The target is a HigA family addiction module antidote protein.

Target sequence: MINLVDPVHPGVFIREMFMEPFEISAADLSEKLHVSPSTLSRVLNGKADLSVEMALRLSRVLGRSAESWINMQTQYSLNASRKSPNVIKELDELVPIF

Starting binder sequence: RSFERLLRRLFDPEYIRRLFLLVGNHYGVSEEEFMREMRRMYYTVLRGLGYSDEEARRAIELLAPKVRRYYRRVAAERARRAR

Predicted structure:
């Protein structure tokens, strides 16, 4: 039986499915992506969302479509926000325009 | 990196299982779309690591049936839980 998991931040996917199995360092990856090491580090550690520009760069360097990368970030962000009490409280104040 | 070692990593049951678990968050994606993304991923990684076009395509052909089988198992499990 396959155990399903919640959406993960794209940084987890990059580290576990690319960097670790193929021994790709953060330094090498940042060089290939043409981004600073600090910019990459924030994405890898879940401290920053994966931007559209980063998704385009990742699609060239690691593969998968830019759309696939953005969808992964979107699913993570939606799941996390839907569980946030502060977000729920703010959303409950909203009323339909009609 | 030798072609044989690469195949061992790509065919590692735990690697394949983890790939599906992480991508399984895309439940509802068509089988054809899922396979297309997997092929893009594997081709880019293999070419970036220095393997030839033929080696990359061959590895993807060897993996594709296994990847498709795991996709179908996940889809069946999700369908069972939705009932």
């Amino acid at each position: 039986m396959i155990n399903l998991v919640d959406p993960v931040h794209p940084g987890v996917f990059i580290r576990e499915m690319f960097m670790e199995p193929f021994e790709i360092s953060a330094a090498d990856l940042s060089e290939k992506l043409h981004v600073s090491p600090s910019t990459l580090s924030r994405v890898l550690n879940g401290k920053a969302d994966l931007s559209v520009e980063m998704a385009l760069r990742l699609s060239r360097v690691l593969g998968r479509s830019a759309e696939s990368w953005i969808n992964m970030q979107t699913q993570y962000s939606l799941n996390a926000s839907r569980k946030s009490p502060n977000v729920i409280k703010e959303l409950d104040e909203l009323v339909p325009i009609f | 990196r030798s072609f044989e070692r690469l195949l061992r990593r790509l065919f590692d049951p735990e690697y394949i299982r983890r790939l599906f678990l992480l991508v399984g968050n895309h439940y509802g994606v068509s089988e054809e779309e899922f396979m297309r993304e997997m092929r893009r991923m594997y081709y880019t990684v293999l070419r970036g690591l220095g393997y030839s076009d033929e080696e990359a395509r061959r590895a993807i052909e060897l993996l594709a049936p296994k990847v498709r089988r795991y996709y179908r198992r996940v889809a069946a499990e999700r369908a069972r839980r939705a009932r």

Every structure here, and every verdict on whether a mutation strengthens, weakens or preserves binding, is computed rather than measured.

## Positions 16 and 24

Problem: In the binder's second helix, neither Ile16 nor Gly24 makes lasting contact with the target. What happens if we change Ile16 to Leu and Gly24 to Ile?

Solution: The mutant is expected to be a stronger binder and becomes the current lead. Leu16 stays out of contact, but Ile24 reaches target Leu4. Binder Arg18, Phe20 and Leu21 gain packing against target Glu16, Ile2 and Val8 respectively, while binder Glu37 leaves target Ser68. Added nonpolar contact is a plausible cause, though neither mutation is tested alone.

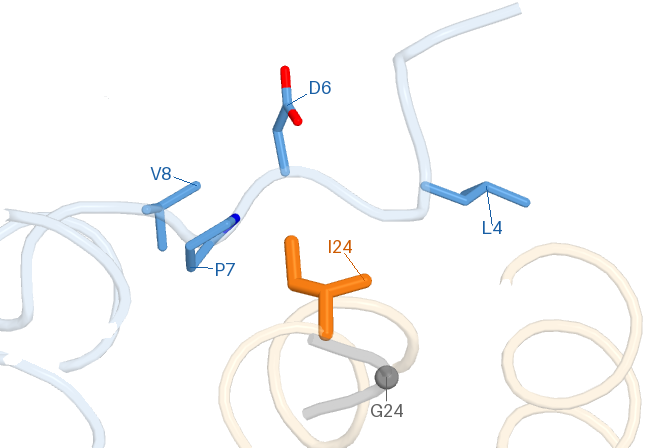
Gly24 to Ile near target Leu4, Asp6, Pro7 and Val8, with the old residue gray, the new one orange and target residues blue. In every panel, a dashed line is a polar contact in that particular model; only those that persist from model to model count as bonds in the text.

## Position 26

Problem: Binder His26, in the loop after helix 2, hydrogen bonds to target Arg64. What would you expect from His26 to Phe?

Solution: The mutation is predicted to be harmless but no real help, so the current lead stands. Phe26 rests against Arg64, while binder Asn25 loses its contact with target Pro7 and its hydrogen bond to the target Val8 backbone. The ring's packing may roughly repay these losses.

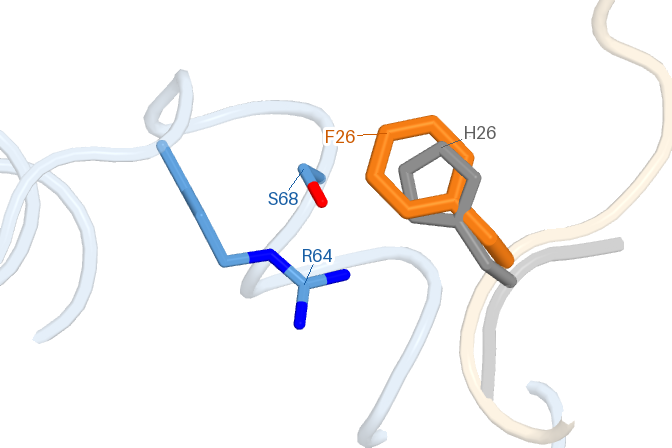
His26 to Phe beside target Arg64 and Ser68.

## Position 20

Problem: Phe20, on binder helix 2, lies against target Ile2 and Leu4. How does Phe20 to Arg fare?

Solution: Predicted binding is about the same, and the current lead keeps Phe20. The arginine finds no steady partner on the target, which suggests that the ring's contacts contribute little.

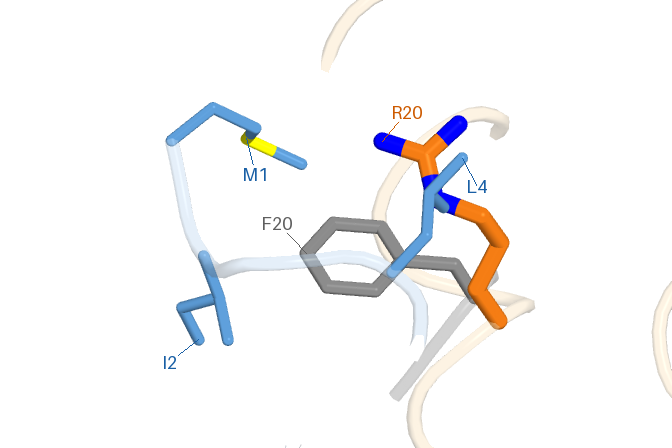
Phe20 to Arg with target Met1, Ile2 and Leu4.

## Position 22

Problem: Leu22, also on binder helix 2, packs against target Phe13 and Met17. What does Leu22 to Ser do?

Solution: This mutant is expected to be a much weaker binder and is set aside. Ser22 still touches Phe13 and hydrogen bonds to target Arg64, but it no longer reaches Met17. Other losses include the contact of binder Met41 with target Phe13. A small polar side chain probably cannot cover this hydrophobic surface as leucine does.

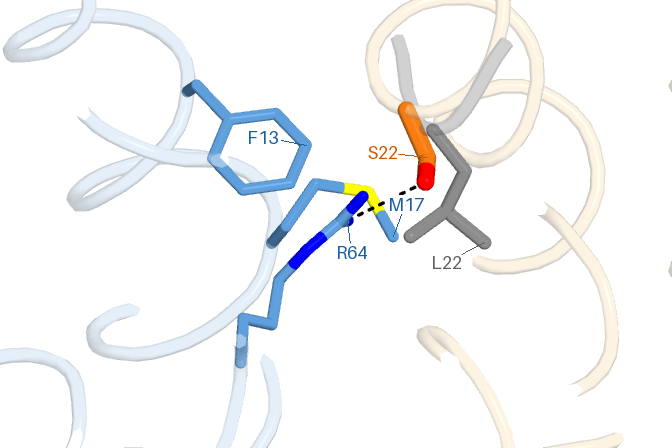
Leu22 to Ser among target Phe13, Met17 and Arg64.

## Positions 22 and 25

Problem: Binder Leu22 meets target Phe13 and Met17. One turn along, Asn25 touches target Pro7, Val8 and Met72 and hydrogen bonds to the Val8 backbone. What follows from Leu22 to Val together with Asn25 to Ile?

Solution: The pair is predicted to be very harmful and is not kept. No reliable bound arrangement emerges, so there are no new contacts to read. Valine's shorter reach, the loss of asparagine's polar group, or the poorer fit of beta-branched residues in a helix could each contribute.

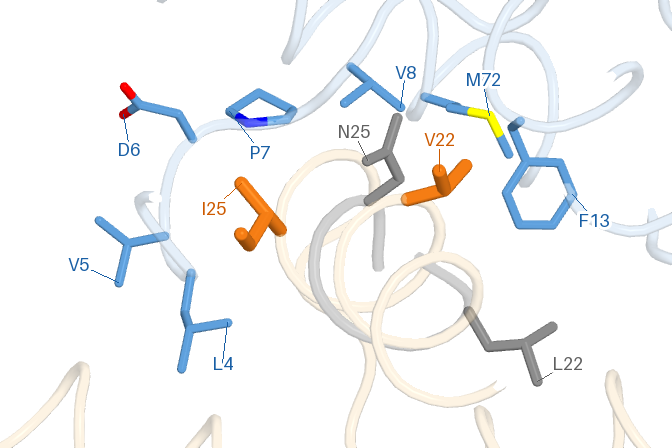
Leu22 to Val and Asn25 to Ile, laid onto the earlier design's pose, near target Pro7, Val8, Phe13 and Met72.

## Position 41

Problem: From binder helix 3, Met41 contacts target Phe13, Phe18 and Arg64. What is the effect of Met41 to Val?

Solution: A far weaker binder is expected, and Met41 stays. The mutant cannot be placed on the target with confidence. Valine is nonpolar too, but its short, branched shape probably cannot follow methionine's path to the aromatic rings.

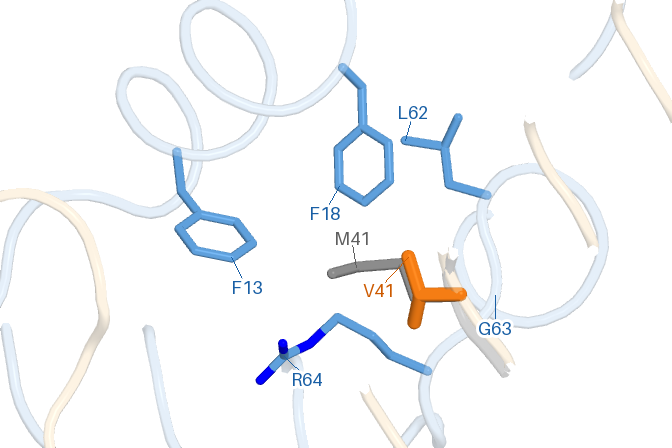
Met41 to Val with target Phe13, Phe18, Leu62, Gly63 and Arg64.

## Position 37

Problem: Glu37, on binder helix 3, hydrogen bonds to the backbone of target Ser65. How does the design respond to Glu37 to Gln?

Solution: The mutation is predicted to be very harmful and is dropped. Gln37 loses that bond and only grazes target Arg64, and binder Arg18, Phe20 and Met41 also give up contacts. Since the two side chains are similar in size, charge is the likely explanation: a carboxylate accepts a backbone hydrogen bond more strongly than an amide, and may also suit the nearby arginine.

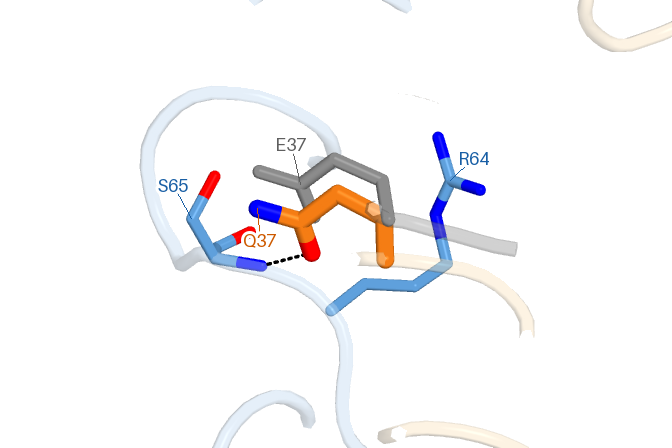
Glu37 to Gln next to target Arg64 and Ser65.

## Position 18

Problem: Arg18, on binder helix 2, lies against target Glu16, hydrogen bonds to its backbone and forms a salt bridge with target Glu20. What comes of Arg18 to Met?

Solution: The mutant is expected to be a much weaker binder, so the current lead is unchanged. Its position on the target is uncertain. Methionine is long and flexible, but it lacks the charge and hydrogen bond donors that this acidic patch seems to need.

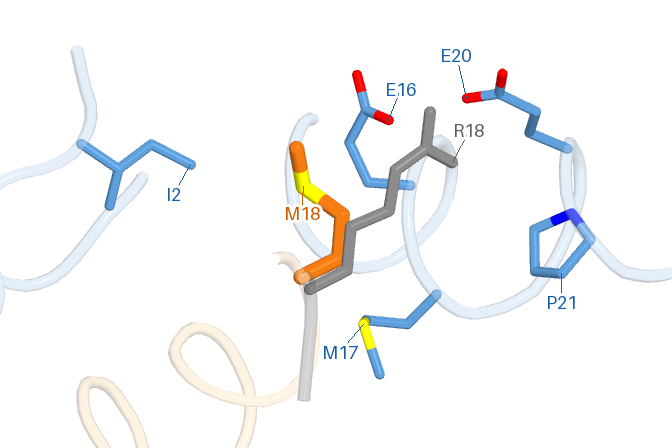
Arg18 to Met near target Glu16, Met17, Glu20 and Pro21.

## Position 41 again

Problem: Return to binder Met41 and its neighbors, target Phe13, Phe18 and Arg64. What about Met41 to Tyr?

Solution: Tyrosine is predicted to be very harmful and is not adopted. No dependable complex is modelled. The rigid ring and its hydroxyl may fit poorly here. Taken with valine, this suggests that the site favors a slender, flexible, nonpolar chain.

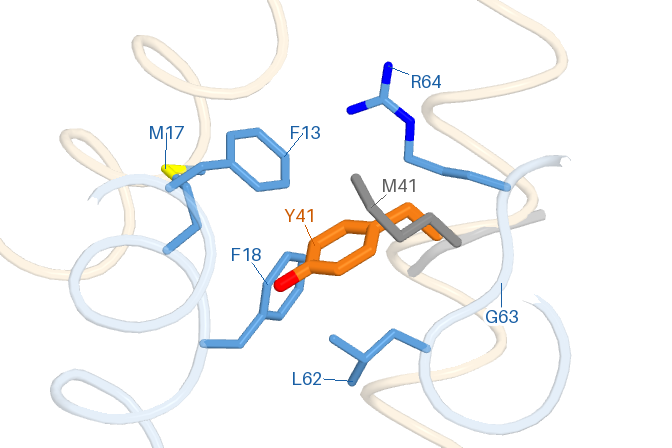
Met41 to Tyr, overlaid on the earlier design's pose, with target Phe13, Met17, Phe18 and Arg64.

## Position 18 again

Problem: Binder Arg18 engages target Glu16 and Glu20. Where does Arg18 to Ile leave us?

Solution: We are left with what is expected to be a far weaker binder, and Arg18 is retained. The prediction settles on no convincing placement. Two differently shaped nonpolar replacements fare alike, which points to arginine's charged, hydrogen bonding tip as the important feature.

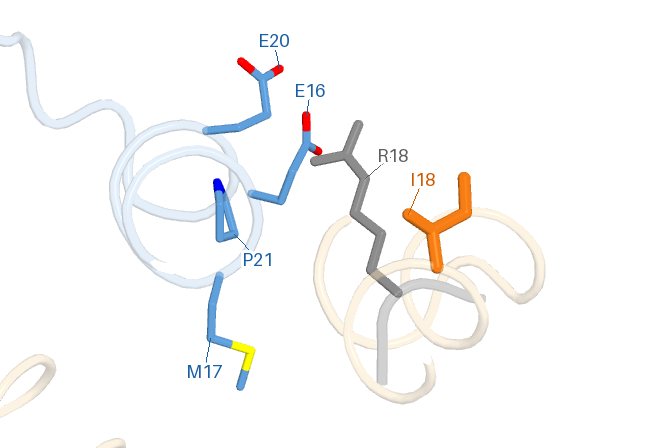
Arg18 to Ile beside target Glu16, Met17, Glu20 and Pro21.

## Position 25

Problem: At the end of binder helix 2, Asn25 contacts target Pro7, Val8 and Met72, with a hydrogen bond to the Val8 backbone. What do you predict for Asn25 to Ser?

Solution: The mutation is predicted to be helpful, and this mutant becomes the current lead. Ser25 sits against target Phe13 and Met72 and hydrogen bonds to target Arg64 through both backbone and side chain. Binder Leu22 loses touch with target Met17. The smaller residue may let the helix end settle closer to Phe13 and Arg64.

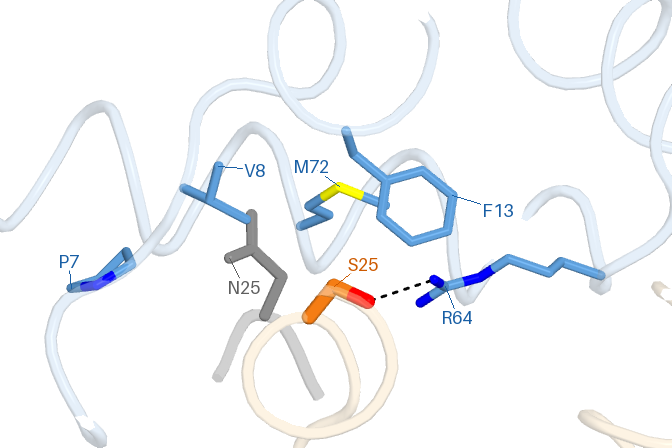
Asn25 to Ser among target Pro7, Val8, Phe13, Arg64 and Met72.

## Positions 9 and 15

Problem: Arg9, on binder helix 1, touches target Pro21 and Phe22 and hydrogen bonds to the Pro21 backbone. Tyr15, on binder helix 2, touches target Met17 and Pro21 and hydrogen bonds to the Met17 backbone. How do Arg9 to Lys and Tyr15 to Phe fare together?

Solution: The mutant is expected to be a much weaker binder, and neither mutation is carried forward. Lys9 keeps the hydrogen bond but not the packing, while Phe15, lacking a hydroxyl, holds only Pro21. Binder Ser25 also loses its bonds to target Arg64, although binder Val45 gains target Phe22. Either mutation, or both, could be responsible.

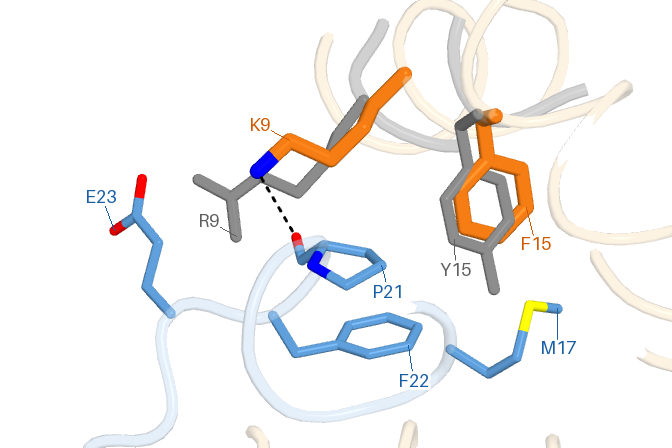
Arg9 to Lys and Tyr15 to Phe with target Met17, Pro21, Phe22 and Glu23.

## Position 26 again

Problem: In the current lead, the binder's loop residue His26 rests on target Arg64 without a hydrogen bond. What does His26 to Phe do here?

Solution: This time it is predicted to be helpful, and it joins the current lead. Phe26 contacts target Arg64 and Ser68, and binder Arg18 gains a salt bridge to target Glu16. With Ser25 now bonding to Arg64, replacing histidine probably adds packing without sacrificing a polar contact. A mutation's value can depend on its neighbors.

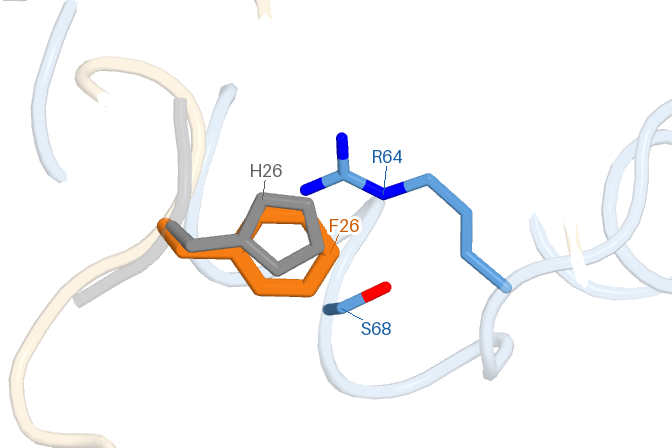
His26 to Phe alongside target Arg64 and Ser68.

## Positions 42 and 69

Problem: Tyr42, on binder helix 3, leans on target Phe18, while Arg69, on binder helix 4, has no persistent target contact. What results from Tyr42 to Phe plus Arg69 to Glu?

Solution: Together they are predicted to be harmless, with no clear gain, and the current lead remains. Phe42 still meets Phe18, Glu69 stays off the target, and binder Arg18 loses its salt bridge to target Glu16. The ring alone appears sufficient at position 42.

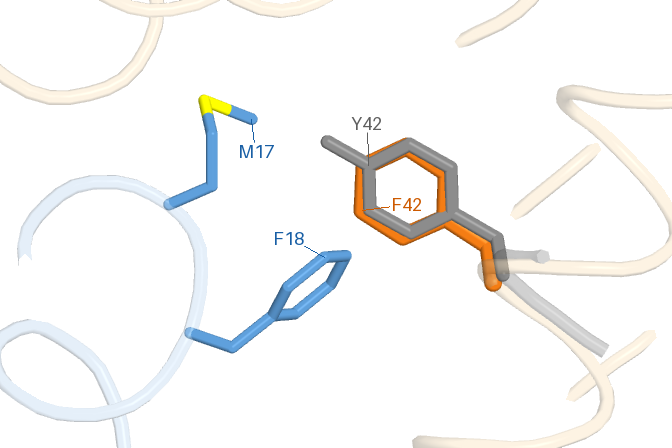
Tyr42 to Phe near target Met17 and Phe18.

## Position 78

Problem: Arg78, on binder helix 4, touches target Val5. How does Arg78 to Lys compare?

Solution: The mutant is expected to bind about equally well and does not replace the current lead. Lys78 makes no regular target contact, and binder Tyr27 trades target Pro7 for Met72. The arginine's contact with Val5 is probably dispensable.

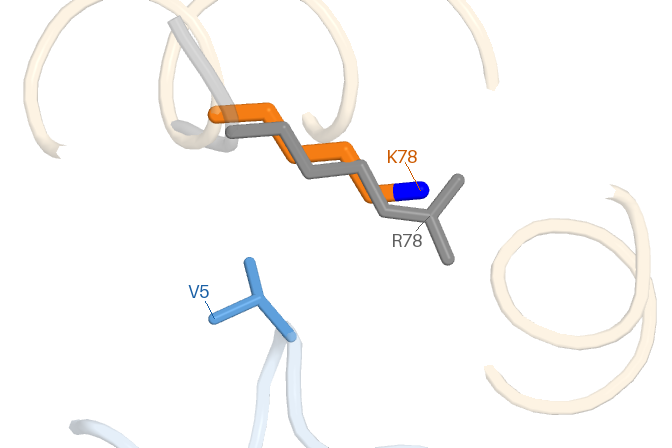
Arg78 to Lys beside target Val5.

## Position 22 again

Problem: Binder Leu22 now packs only against target Phe13. What happens with Leu22 to Glu?

Solution: Glutamate is predicted to be very harmful, so leucine stays. No trustworthy binding arrangement is found. Burying a charge against a hydrophobic surface is likely to be costly, in keeping with the serine result.

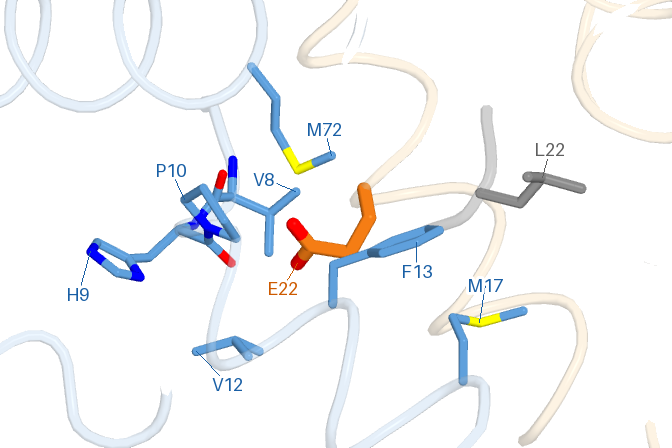
Leu22 to Glu, placed on the earlier design's pose, near target Val8, Phe13, Met17 and Met72.

## What the predictions favor

The best design overall carries Ile16 to Leu, Gly24 to Ile, Asn25 to Ser and His26 to Phe. It is expected to be a much stronger binder than the starting design, and its interface is modelled with confidence.

Final binder sequence: RSFERLLRRLFDPEYLRRLFLLVISFYGVSEEEFMREMRRMYYTVLRGLGYSDEEARRAIELLAPKVRRYYRRVAAERARRAR

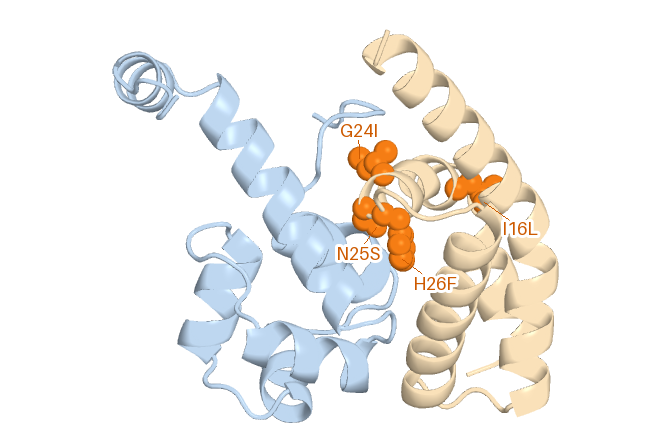
The whole final complex, with the target pale blue, the binder pale orange and side chains that differ from the start as orange spheres.

The predictions favor well-fitted nonpolar side chains over target Phe13 and Phe18: leucine at binder position 22 and flexible methionine at 41. Around them, they favor specific polar partners, with binder Arg18 facing target Glu16 and Glu20, binder Glu37 at the target Ser65 backbone, and a small serine at binder position 25 bonding to target Arg64. Once that serine is present, phenylalanine is preferred to histidine at 26.

Binder Arg9 and Tyr15, which cover target Met17, Pro21 and Phe22, are supported only as a pair. The same holds for binder Leu16 and Ile24, of which only the latter touches the target. Binder positions 20, 42, 69 and 78 tolerate the mutations tried.

The predictions argue against a small polar or acidic residue at binder position 22, a short branched or bulky aromatic one at 41, and removing the charge at 18 or 37.